# Binding a strand edge on AlkB

How can a small protein satisfy an exposed strand's backbone while also covering the greasy side chains beside it and accommodating nearby acids? That is the problem posed by this site on AlkB, an alpha-ketoglutarate-dependent dioxygenase from Burkholderiales. All structures and outcomes here are model predictions, untested by experiment.

The target sequence, possibly a single domain: GAREAGFPGFAPDACLVNRYQPGSRLSLHQDKDERDYGAPIVSVSLGMPAVFLFGGHARGDRAVHVPLFHGDVVVWGGVDRLRYHGVLPLKDRPHPTLGSVRINFTIRQAG

The starting 79-residue minibinder: MKEKYIKIDLSSDEDLILKLAKFMAEYLSKHSKDIALLIRLSANGEIKVYSDEEGAEKFLKALIEFLKKNGIKFEVIEE

Structure prediction before any mutation:
């Protein structure tokens, strides 16, 4: 269940699941529609490796490439919630168990 | 500039990744308006911090205190 009031620490109430195949990508974008940037995002990667793009506050800013492998967890928040971010097109590097699939769980407090 | 990161022995506690992720999320919730910080925890126990130097140092200090308090073995690595 979701927490409705205050911030008693991190109380996640949403989990987005994204499935990627070879060639799948997430274009560089900004989460400008959210109203509460106080809650961080926790991202869990499973399966094929991917390259996460962690950019700046302007679309043209350079992005840091953060390689993400099976079992990696990324947490970001605060002013970084306004950074442009994305995922490069995935190369076909099959995971021994999951095959040519990447699954990402994005856990957040949507409130 | 050299980067600092921490290597943690995950083999001693099967729930340690979850405990670390919870700590990281709670830290960011408390400091959300003051910090530009992205934290990557790899499955092999490496924690790498993407921030300015002040933000990274504050987080790493808090992380080290958490690790010591909970008796978790770790190593600080500079590159």
């Amino acid at each position: 269940g979701a927490r409705e009031a205050g911030f008693p620490g991190f109380a996640p109430d949403a989990c987005l699941v994204n499935r990627y195949q070879p060639g799948s990508r997430l274009s560089l974008h900004q989460d400008k529609d959210e109203r509460d940037y106080g809650a961080p995002i926790v991202s869990v990667s499973l399966g094929m490796p991917a390259v996460f793009l962690f950019g700046g506050h302007a679309r043209g800013d350079r992005a840091v490439h953060v390689p993400l492998f099976h079992g990696d967890v990324v947490v970001w928040g605060g002013v970084d919630r306004l950074r442009y971010h994305g995922v490069l097109p995935l190369k076909d590097r099959p995971h021994p168990t999951l095959g040519s699939v990447r699954i990402n769980f994005t856990i957040r407090q949507a409130g | 500039m050299k980067e600092k990161y921490i290597k943690i022995d995950l083999s001693s506690d099967e729930d340690l990744i979850l405990k670390l992720a919870k700590f990281m999320a709670e830290y960011l919730s408390k400091h959300s308006k003051d910090i530009a910080l992205l934290i990557r925890l790899s499955a092999n126990g490496e924690i790498k911090v993407y921030s300015d130097e002040e933000g990274a140092e504050k987080f790493l200090k808090a992380l080290i205190e958490f690790l010591k308090k909970n008796g978790i073995k770790f190593e600080v690595i500079e590159e």

The binder's second strand pairs with the target at Val73 and Val75, with a helix lying alongside. Each candidate mutates the incumbent, the best binder so far, and is compared with it.

## The paired strand and its loops

True or false: L41Q with A43G is predicted to cost the binder some of its binding.

Result: True, predicted binding is lost. Gln41 keeps the backbone hydrogen bond to target Val73, but Gly43 gives up alanine's packing on target Gly71 and its backbone bond to Asp72. Binder Arg40 also leaves target Val74. A looser strand end may be responsible.

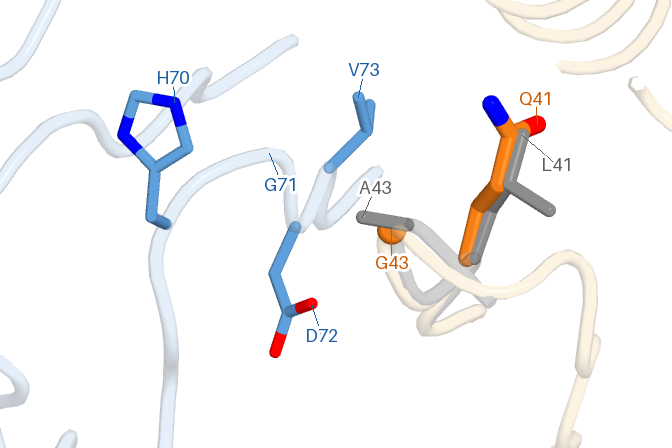
L41Q and A43G near target Gly71, Asp72 and Val73, with old side chains gray, new ones orange and target residues blue. Only one of the repeated predictions is pictured each time, with dashes for its possible hydrogen bonds; the description keeps to bonds found in a majority of the models.

Do K33D and R40K make the modelled association less stable?

Result: No, it becomes more stable, and this candidate is the new incumbent. Lys40 keeps arginine's hydrogen bond to the target's Pro67 backbone and its packing on Val74, but loses the Asp72 salt bridge. Position 33 has no steady target contact either way, so the contacts leave the gain unexplained.

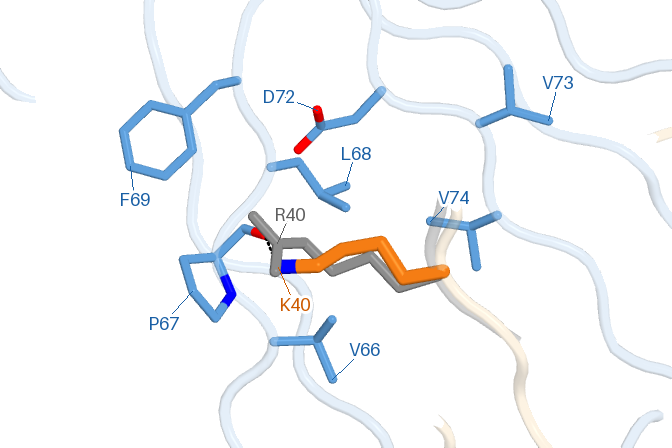
R40K beside target Pro67, Asp72 and Val74.

Is the A25L, L37N, L41Y candidate predicted to improve on the incumbent?

Result: No, it is a step backward. Leu25 still rests on target Pro40, Asn37 and Tyr41 keep their backbone bonds to target Asp80 and Val73, and binder Ala36 gains contact with Asp80. The cost may lie within the binder, where two leucines give way to more polar residues.

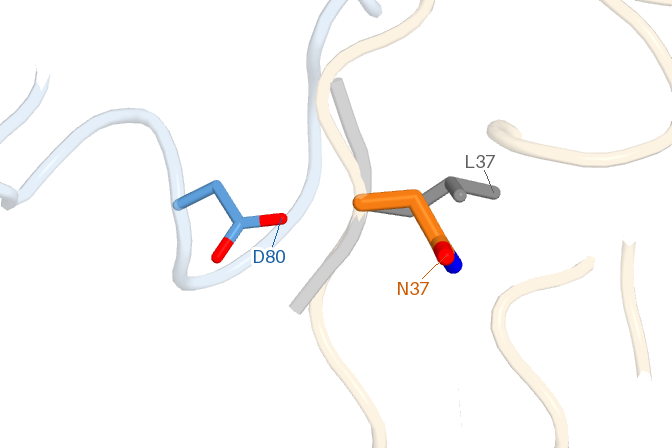
L37N beside target Asp80.

## The hydrophobic face around Val75 and Trp76

True or false: S32I with L38I would weaken predicted binding.

Result: False; predicted binding is retained, and the incumbent stays. Leu38, on the paired strand, touches target Phe52, Phe54, Val74 and Trp76, whereas Ile38 reaches only Phe54 and Trp76. In the loop, Ile32 trades serine's backbone bond to target Val79 for packing on Gly38 and Gly78, perhaps compensating.

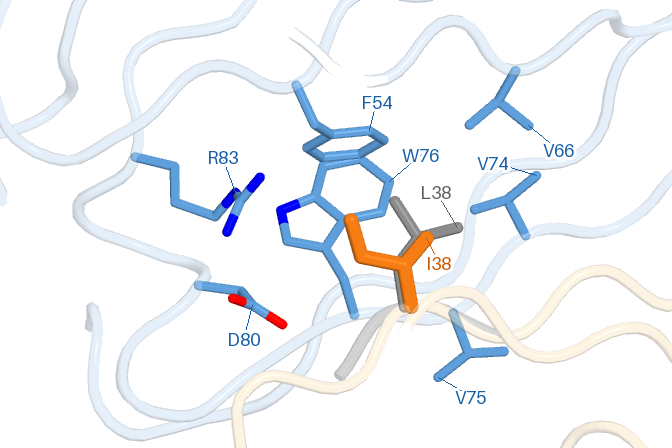
L38I among target Phe54, Val74 and Trp76.

Do M24L, L38F and L41H destabilize the modelled complex?

Result: Yes, greatly, and no reliable binding arrangement emerges. In the incumbent, helix residue Met24 covers target Val75, Leu38 fills the aromatic patch and Leu41 pairs with Val73. Phenylalanine might crowd the patch, but any of the three mutations could be responsible.

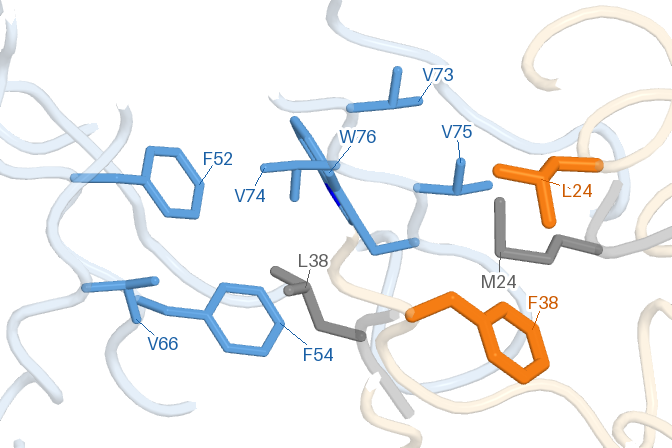
L38F and M24L near target Phe52, Phe54, Val75 and Trp76.

Is the M24F, I39W, K40M candidate expected to be an improvement?

Result: No, it is a large step backward, and its placement on the target is uncertain. Binder Met24 and Ile39 both meet target Val75, through packing and backbone pairing respectively, so two bulky rings may not fit. Methionine also lacks the amino group that Lys40 can offer the target's Pro67 backbone.

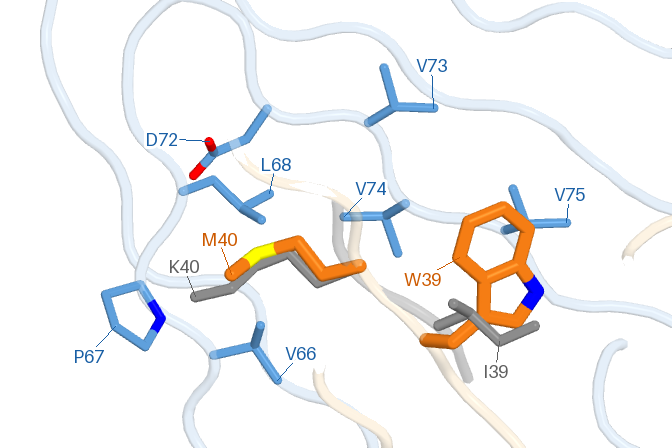
K40M and I39W near target Pro67, Val74 and Val75.

True or false: E26S, L28I and L37M together cost the binder some predicted binding.

Result: False; it gains predicted binding and becomes the incumbent. On the helix, Ile28 keeps leucine's contacts with target Val75 and Trp76 and adds Gly77. Met37 preserves the backbone bond to target Asp80, while position 26 still makes no steady contact. Broader helix packing is a plausible, though not isolated, cause.

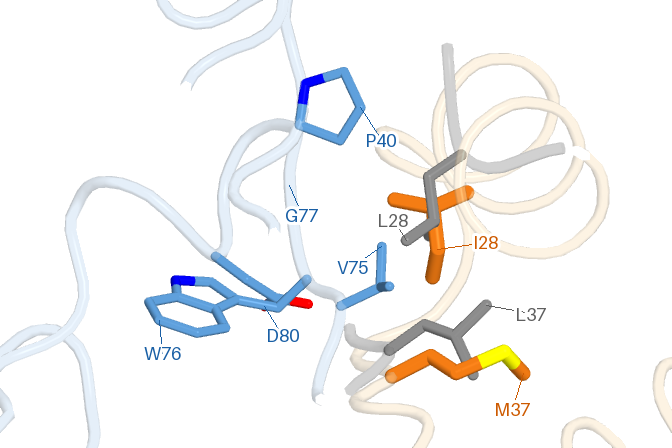
L28I and L37M near target Val75, Trp76, Gly77 and Asp80.

Do L38V and A43D make the computed association less stable?

Result: Yes, it becomes less stable. The shorter Val38 loses target Phe52 and Val74, and binder Ile28 slips off Trp76. Asp43 still touches target Gly71 but loses the backbone bond to Asp72, whose charge may repel it. New contacts from binder Ser32 to target Gly38, and Lys40 to Asp72, apparently cannot compensate.

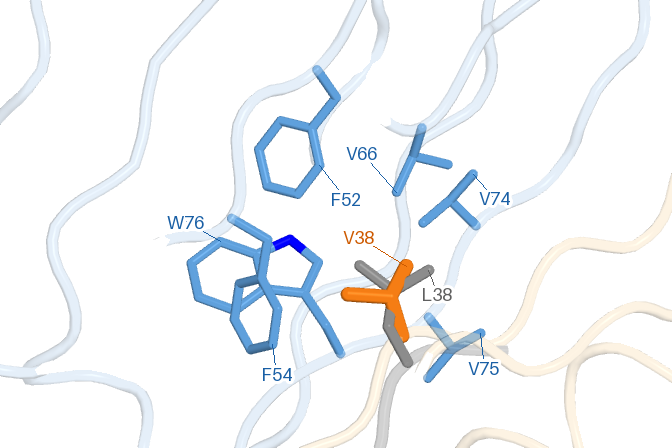
L38V among target Phe52, Phe54, Val74 and Trp76.

## The Asp72 end and the helix

Is the I35V, S42R candidate predicted to improve on the incumbent?

Result: Yes, and it takes over. Ser42 only grazes target Asp72, whereas Arg42 forms a salt bridge with it and lies against Phe69. Binder Lys40 also gains contact with Asp72, though Ala43 loses its backbone bond there. Position 35 merely brushes target Asp80 either way, so arginine's reach and charge seem the likelier explanation.

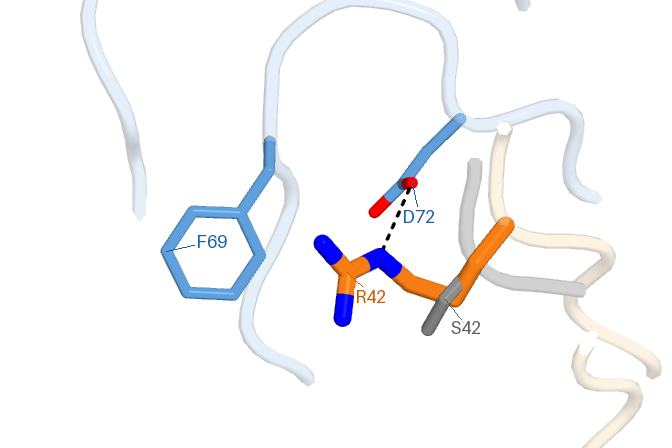
S42R beside target Phe69 and Asp72.

True or false: K22L, I39V and K40L would reduce predicted binding.

Result: True, the predicted loss is large. Helix position 22 shifts from target Phe7 to Phe10, and Val39 keeps its backbone pairing with Val75. Leu40 still touches target Asp72 but loses Val74 and the Pro67 hydrogen bond. Binder Arg42 picks up that bond, and Ala43 regains its bond to Asp72. These exchanges do not readily explain so steep a drop.

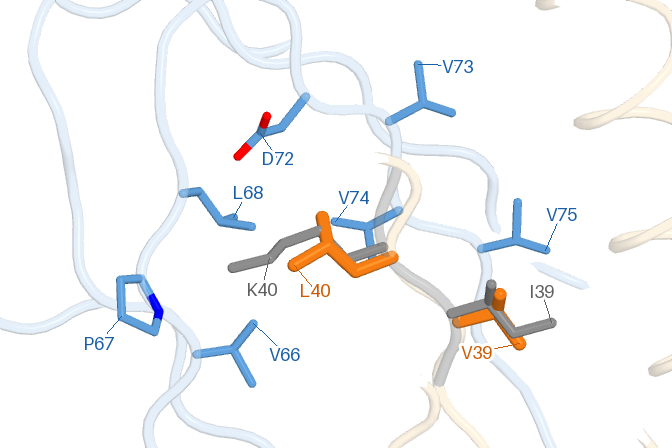
K40L and I39V near target Pro67, Asp72, Val74 and Val75.

Do I28V, L38A and R42Y make the modelled association less stable?

Result: Yes, far less, with no dependable docked structure. Valine and alanine shrink the two binder side chains that flank target Trp76, and tyrosine cannot replace arginine's salt bridge to Asp72. Weakening several anchors at once is probably too much.

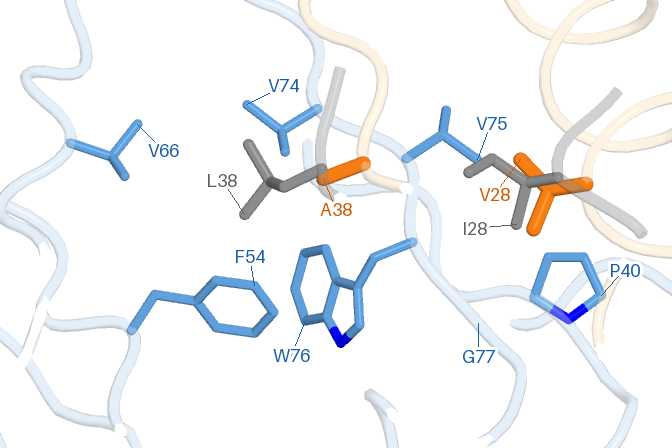
I28V and L38A near target Phe54, Val75 and Trp76.

Is L18K with K40L expected to improve on the incumbent?

Result: No, they are roughly equal, and the incumbent stays. Lys18 keeps the helix's contact with target Phe7 and adds Pro8, while binder Ile28 loses Val75. Leu40 again gives up target Pro67 and Val74, as binder Arg42 bonds to Pro67 and Ala43 to Asp72. Since K40L is tolerated here, K22L or I39V probably contributes to the earlier drop.

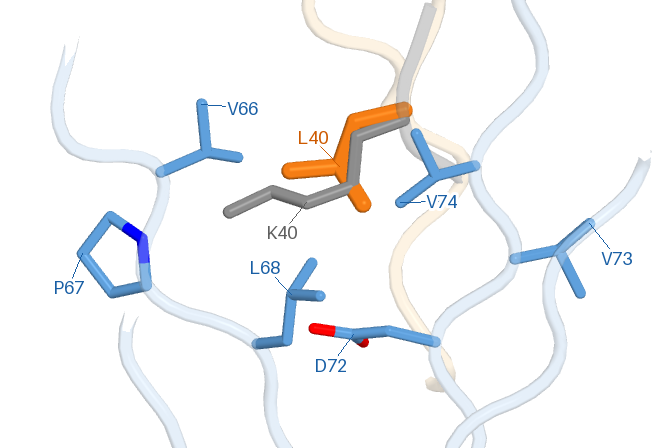
K40L beside target Pro67, Asp72 and Val74.

## The helix and loops at the rim

True or false: E14I with S29Y costs the binder some predicted binding.

Result: True, predicted binding falls. Position 14 has no steady target contact before or after. Ser29 only skims target Gly38 and Pro40, whereas Tyr29 settles against Gly38 and Ala39. The added contact does not explain the loss, which might reflect exposing more hydrophobic surface.

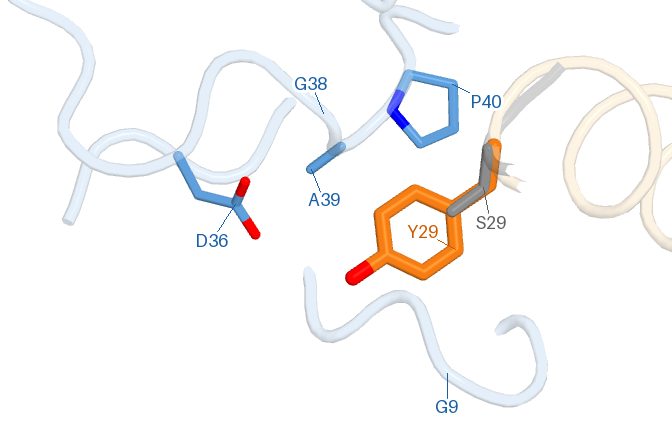
S29Y near target Gly38, Ala39 and Pro40.

Do L18M, K40L and A43P destabilize the computed association?

Result: Yes, it becomes less stable. Met18 and Pro43 keep their predecessors' contacts with target Phe7 and Gly71. Leu40 again loses target Pro67 and Val74, but this time binder Arg42 does not take over the Pro67 bond and also leaves Phe69. Proline, lacking a backbone NH, may prevent the adjustment that accommodates K40L.

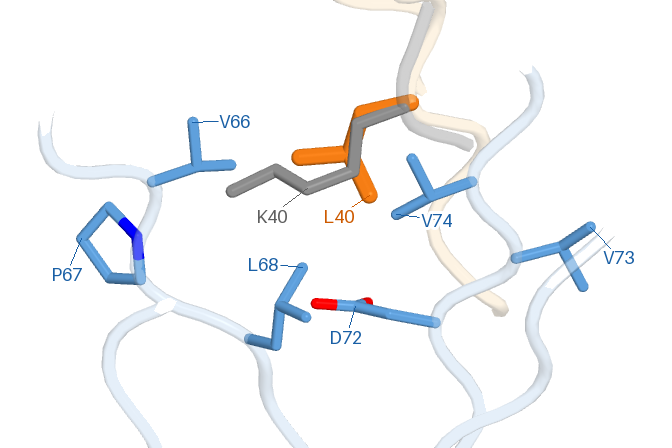
K40L near target Pro67, Asp72 and Val74.

Is the A36M, L38V candidate predicted to be an improvement?

Result: No, it is roughly equal, so neither mutation is kept. Val38 retains only target Phe54 of leucine's four partners. Ala36 scarcely reaches target Asp80 and Arg83, but Met36 stretches across Phe54, Val64 and Arg83, possibly making up for the lost packing.

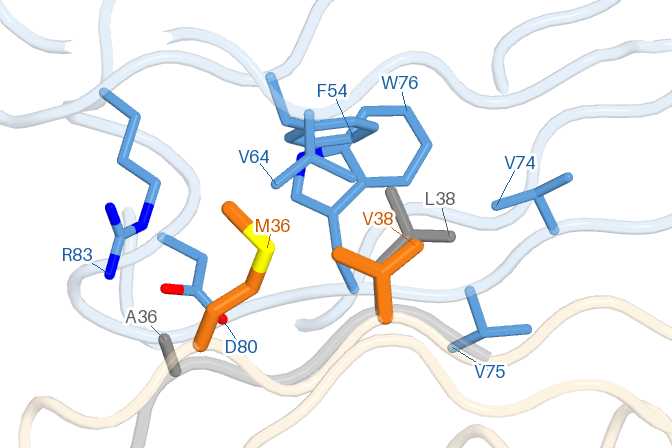
L38V and A36M near target Phe54, Val64, Trp76 and Arg83.

True or false: A36G with A43P would weaken predicted binding.

Result: False; predicted binding improves, and both mutations are kept. Gly36 turns alanine's glancing contact into a backbone hydrogen bond with target Asp80. Binder Val35 now rests on Asp80, and Ser32 makes a backbone bond with target Val79. Pro43 stays on target Gly71, with binder Lys40 still present. Glycine's flexibility may let the loop nestle closer, though neither mutation is tried alone.

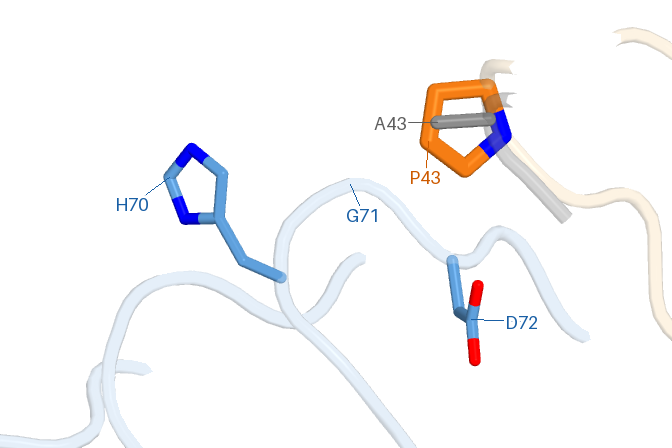
A43P beside target His70, Gly71 and Asp72.

## What the site asks of a binder

That candidate is the overall best, predicted to bind far better than the start through a confidently modelled interface. It carries E26S, L28I, K33D, I35V, A36G, L37M, R40K, S42R and A43P.

Its sequence: MKEKYIKIDLSSDEDLILKLAKFMASYISKHSDDVGMLIKLRPNGEIKVYSDEEGAEKFLKALIEFLKKNGIKFEVIEE

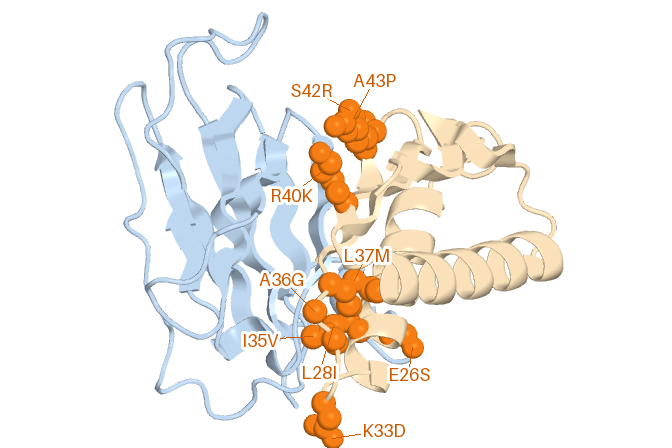
The final complex, with the target pale blue, the binder pale orange and side chains that differ from the start as orange spheres.

The predictions favor a strand that pairs with target Val75 and Val73 through binder Ile39 and Leu41. Beside it, they favor medium-sized hydrophobic side chains: Leu38 in the aromatic patch, and Met24 and Ile28 over target Val75. Isoleucine or valine at 38 holds level only alongside new packing elsewhere.

Near target Pro67 and Asp72, the predictions favor long, basic side chains at binder positions 40 and 42, although Arg42 touches Asp72 without a salt bridge in the final model. Near target Val79 and Asp80, they favor a close-fitting loop with Ser32, Gly36 and Met37 offering backbone hydrogen bonds.

They disfavor candidates with phenylalanine or alanine at binder position 38, replacements at 24, 39 or 41, or glycine or aspartate at 43. Because mutations always come in groups, these are warnings about combinations more than verdicts on single residues.